# A nanobody on the surface of a DUF1697 protein

Let's begin with the surface our nanobody covers: a largely hydrophobic patch of strands, bordered by a helical stretch and by loops carrying prolines and charged side chains. It belongs to a DUF1697 domain-containing protein from Nocardioides, and our sequence may be just one domain of that protein.

The target: MQVAFFRNLNLGQRRSPSRVQLLAAFADEGAVDVLSHQGNGTVAFRHPVGRSPQDLADAVVTRLGPLCEYDDVVLVRAVDWLRDLGLASYPDGCELTLMDGPGPFPEPLPWEPDRGEVTVLAAGARHAIVLNHRDRRSNGTPVVEWRLGVPATSRGAGTVLRLLERLER

The starting nanobody: QVQLQESGGGLVQAGGSLRLSCAGSGRTDSISFMAWFRQAPGKEREFVSSIIISTGSTVYRDSVKGRFTIARDNAANAVYLQMNSLKPEDTAVYYCAALLFGEPKFYWGQGTQVTVSS

Folding the sequences together gives this model.
């Protein structure tokens, strides 16, 4: 079981698919057990044997171009990898920021960029866990994109935990 | 693994002061980050203040800036939260939290009640 995280996707909005279009695009690429979680392009799926789940999700993005003009990146993570992050111990103000970065986060962690709006608590090659000191704003994505120079996308830790619970039935 | 114990909570009149203490036991030499959170009845737990142990860098929630001070006590392997000019809206259970160097897991204390009466 895999989860696709679409950058800047909001179901039904300009340059974003409808839920029906998104689910159909996954099915047309051979995905099964497709679940769209909330409205921000978080999609759980199973991929065919022998096909890269990232390649499948990239092909979904290609299908969405002609349909709704969506043209951004998607990042795929295994459900078991997400479970191993220990997100349940983190406070509600934490975000999971995903990227396929060009190497280790260069600052020693924990790290506080200027203004003290966030603390980057932990990071690996494919993620960061960011404590947001403010209640309403996602700050993980711009900090990671600025520092690492690669596209990123964020979800609240609680959002990911609720998805993982749905996938357990 | 680390265990955290808060102390110093209690009842105080508005405008008064309290000092909370968070003492750690276990792998306390690996603590890299400590923070205070609070939870009022019927509300979500919210960030109050933090300190990075290696640099001494501190952060405060806007509503407590100038009134609260987080400080480290190396001798007691503890962190304090000095709370001055207390207001009724500061009434909450206050939690100490820590992150250990190299671990992707927060550790939490049991909490201490702070009640500010008008």

Numbering runs sequentially along each chain, without an antibody scheme. Every structure and every shift in binding here is computed, and none has been checked by experiment. We compare each mutant with the reference, the best design so far, from which it is made.

## M34E

M34E, in CDR1, scores level with the reference and is not kept. Neither methionine nor glutamate makes steady contact with the target, which probably explains the indifference.

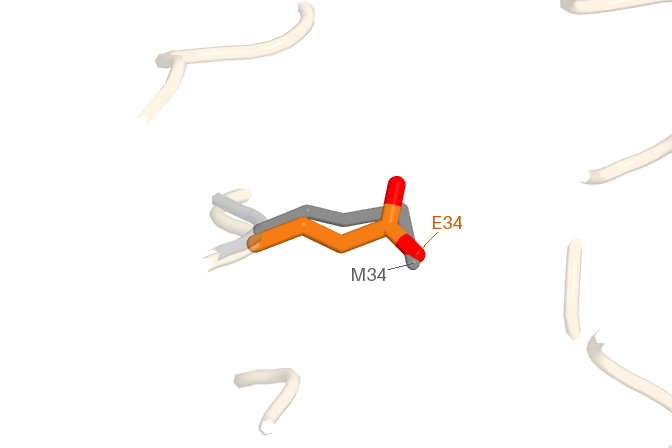
M34E has no target residue near enough to draw; in the close-ups, old side chains are gray, new ones orange and target residues blue. These views use one predicted model apiece and draw its polar contacts as dashes; the discussion ignores those that don't recur across predictions.

## S50L

S50L comes out far behind in the prediction. This CDR2 serine only grazes the target's E112, yet with leucine no reliable complex emerges. Perhaps there is room only for something small, or a greasy group suits the nearby carboxylate poorly.

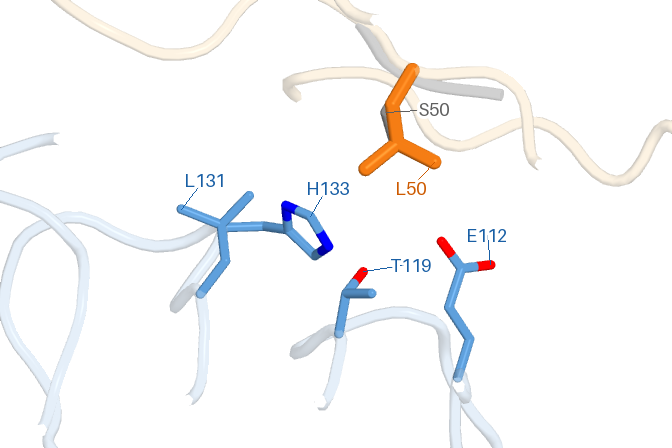
S50L laid onto the reference pose, with target E112, T119, L131 and H133.

## F33V

F33V is predicted to impair binding severely. The CDR1 phenylalanine lies across target P110, T119, L121 and L131, bridging a loop and the strands. With valine, the model cannot place the nanobody convincingly. A short side chain presumably cannot cover what the broad ring does.

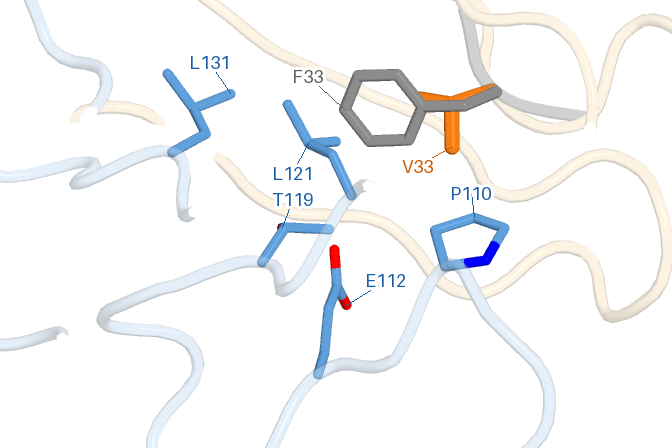
F33V laid onto the reference pose, with target P110, E112, T119, L121 and L131.

## S32A/F101Y

S32A/F101Y comes out ahead in the prediction and becomes the reference. In CDR1, serine merely brushes the target's P110, whereas alanine packs against it, a natural pairing of nonpolar groups. In CDR3, tyrosine skims target L109 just as phenylalanine does. A like-charge approach between nanobody E46 and target D135 also disappears. The alanine is a tempting explanation, but we cannot separate the two mutations.

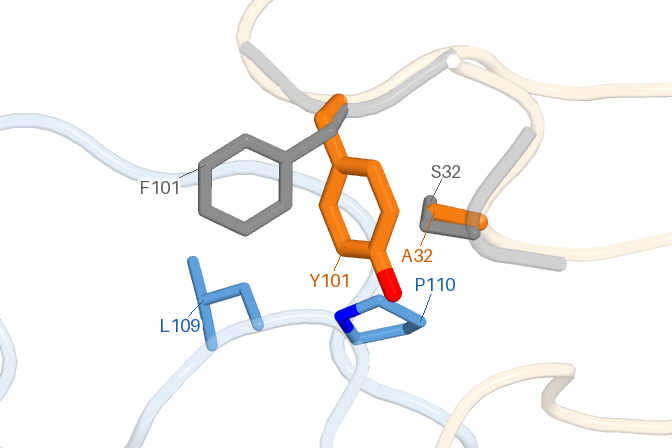
S32A/F101Y, with target L109 and P110.

## I52V

I52V scores below the reference, so isoleucine stays. Both residues rest on target P110 and E112 from CDR2, but valine is a carbon shorter and may fit less snugly. Nanobody K65 also comes near target R134, putting two positive charges together.

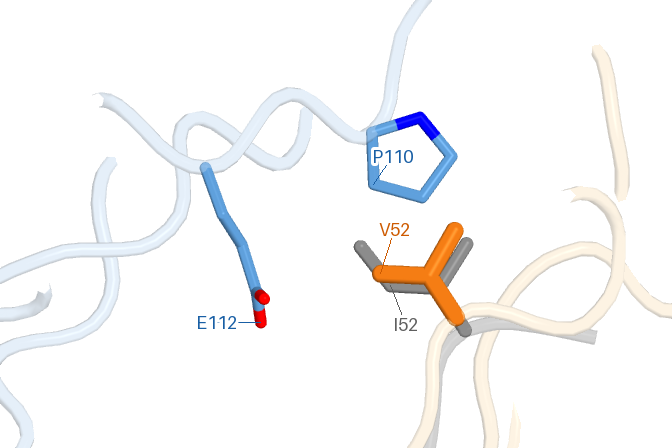
I52V, with target P110 and E112.

## F33L/P104N

The prediction puts F33L/P104N far behind, with no trustworthy docking. We lose the ring over the target's hydrophobic patch, along with a CDR3 proline that lightly touches target L85, G86, S89 and Y90. Given F33V, I suspect the ring, though either mutation could be responsible.

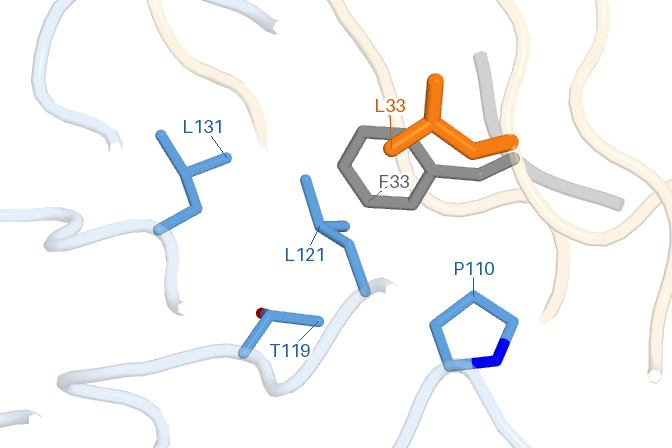
F33L from the double mutant, with target P110, T119, L121 and L131.

## F106W

F106W is predicted to weaken binding sharply. This CDR3 phenylalanine nestles among target S89, Y90, P91 and L121, while its backbone hydrogen-bonds to S89. Tryptophan leaves the binding mode unresolved. It is still aromatic, so its larger ring may simply not fit.

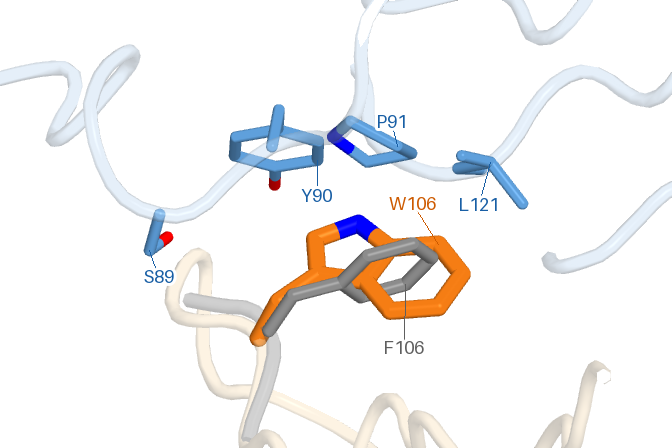
F106W, with target S89, Y90, P91 and L121.

## I52R

I52R scores far below the reference. You might expect arginine to pair with the target's E112, but no dependable complex forms in the model. Isoleucine packs against both that glutamate and P110, and a long, charged side chain is probably a poor substitute.

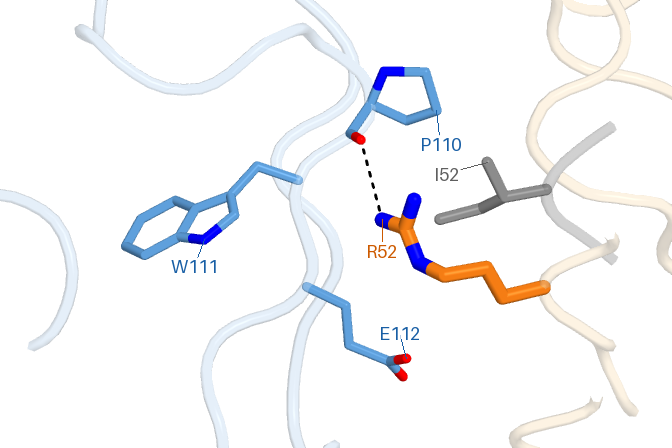
I52R, with target P110, W111 and E112.

## F33I/S57G

F33I/S57G also falls far behind in the prediction, without a credible placement. It removes both the ring at 33 and the CDR2 hydroxyl that hydrogen-bonds to target E112. The outcome fits a need for phenylalanine, but glycine's share is unknown.

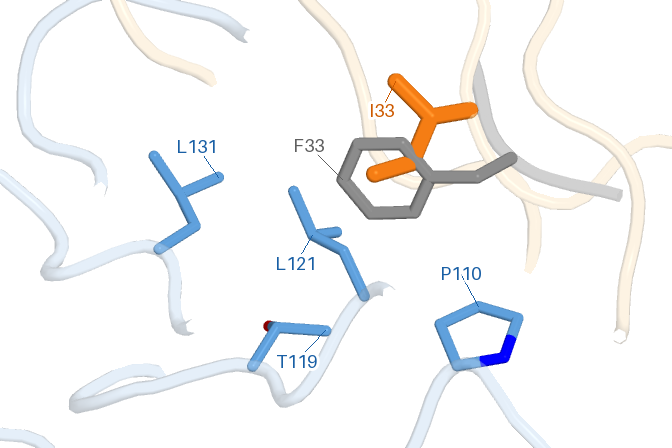
F33I from the double mutant, with target P110, T119, L121 and L131.

## F33Q/V59T

For F33Q/V59T, we see a large predicted loss and an uncertain pose. Glutamine replaces the ring that covers the target's leucines, and threonine replaces a CDR2 valine packed against target H133. Both make nonpolar contact residues more polar, and either could be costly.

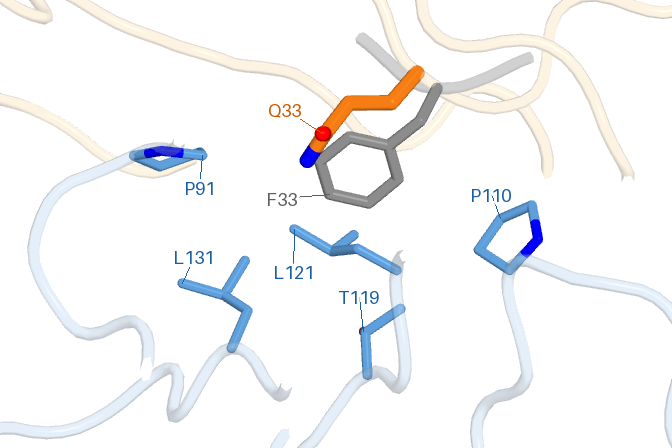
F33Q from the double mutant, with target P91, P110, T119, L121 and L131.

## I52M

I52M scores far below the reference, and the model finds no convincing arrangement. Methionine is hydrophobic, so that property alone seems insufficient against target P110 and E112. Together with valine and arginine, it suggests that isoleucine's particular size and branched shape matter.

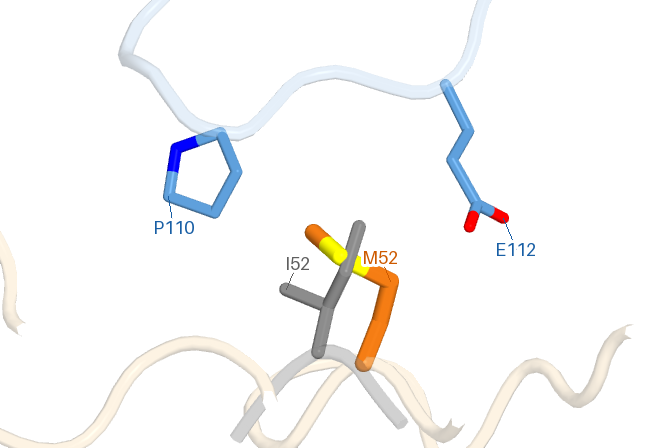
I52M, with target P110 and E112.

## S57K

S57K comes out behind in the prediction, so we keep serine and its hydrogen bond to target E112. Lysine packs along that glutamate and bonds to the backbone of target E112 and P113, without forming a salt bridge. These new contacts apparently do not repay the loss of the short hydroxyl's bond.

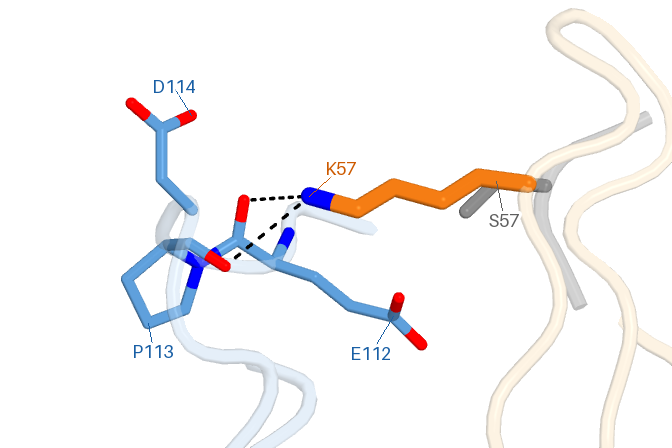
S57K, with target E112, P113 and D114.

## Y101Q

Y101Q is predicted to improve binding greatly, and it becomes our reference. Tyrosine only skims target L109, glutamine has no steady contact, and nanobody E46 is back near target D135. The contacts do not explain this gain, though an aromatic ring seems unnecessary here.

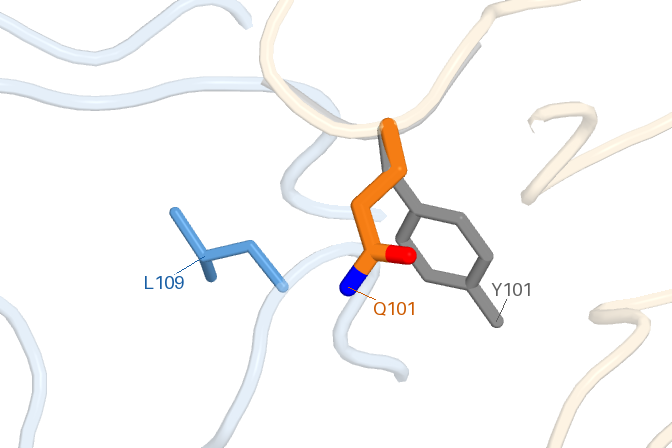
Y101Q, with target L109.

## F33V

F33V, now on the background carrying A32 and Q101, again scores far below the reference. Without the ring against target P110, T119, L121 and L131, the pose is once more unreliable. The gains elsewhere do not appear to compensate.

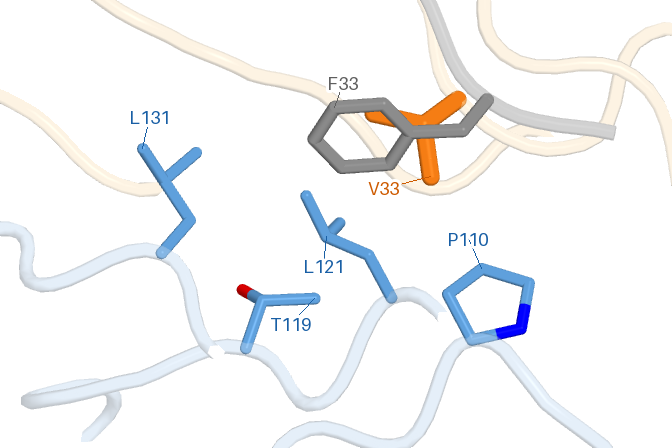
F33V on this background, with target P110, T119, L121 and L131.

## K105G

K105G scores above the reference and is carried forward. The CDR3 lysine only grazes target S89 and Y90, while glycine hydrogen-bonds to Y90 through its backbone. The nanobody's P104 gives up its own backbone bond to Y90, and its Q101 gains a hydrogen bond to the backbone of target L109. Glycine's flexibility plausibly lets the loop settle differently.

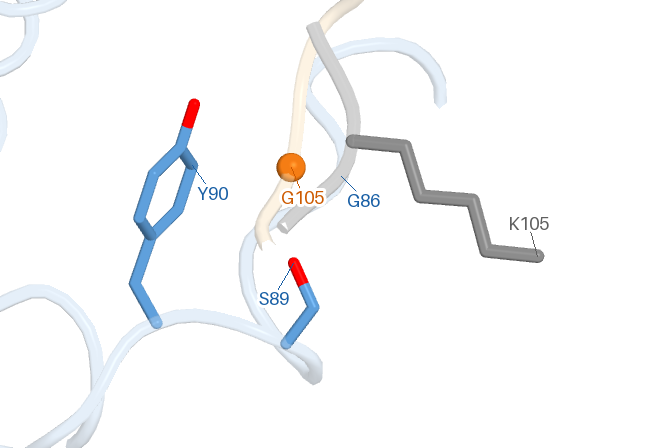
K105G, with target G86, S89 and Y90.

## The resulting nanobody

Our best design overall is S32A/F101Q/K105G. It comes out far ahead of the start in the prediction, with a confidently modelled interface.

Its sequence: QVQLQESGGGLVQAGGSLRLSCAGSGRTDSIAFMAWFRQAPGKEREFVSSIIISTGSTVYRDSVKGRFTIARDNAANAVYLQMNSLKPEDTAVYYCAALLQGEPGFYWGQGTQVTVSS

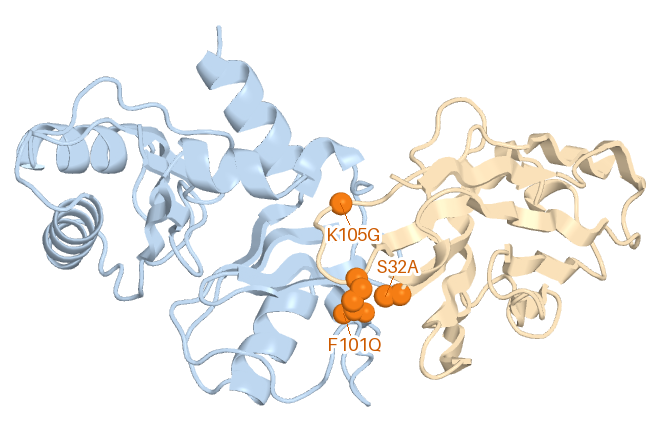
The final complex, with the target pale blue, the nanobody pale orange and side chains that differ from the start as orange spheres.

## What this target wants

The predictions favor a closely fitted hydrophobic center. That means phenylalanine at nanobody position 33, over target P110, T119, L121 and L131; phenylalanine at 106, against target S89, Y90, P91 and L121; and isoleucine at 52, against target P110 and E112. Nanobody F37, F47, L99 and W108 extend this packing, though none is mutated here.

Around that center, the predictions favor small serines at 50 and 57 near target E112, polar glutamine at 101, and glycine at 105, whose backbone meets target Y90. Alanine at 32 suits target P110, although its benefit is never isolated. At the rim, nanobody R61 and D62 form modelled salt bridges with target D135 and R134, while nanobody E44 and E46 remain near like charges on target D92 and D135, an untested opportunity.

As for what to avoid, the predictions argue against losing the ring at 33, enlarging 50 or 106, reshaping 52, and placing a long positive side chain at 52 or 57 just because a target glutamate is nearby.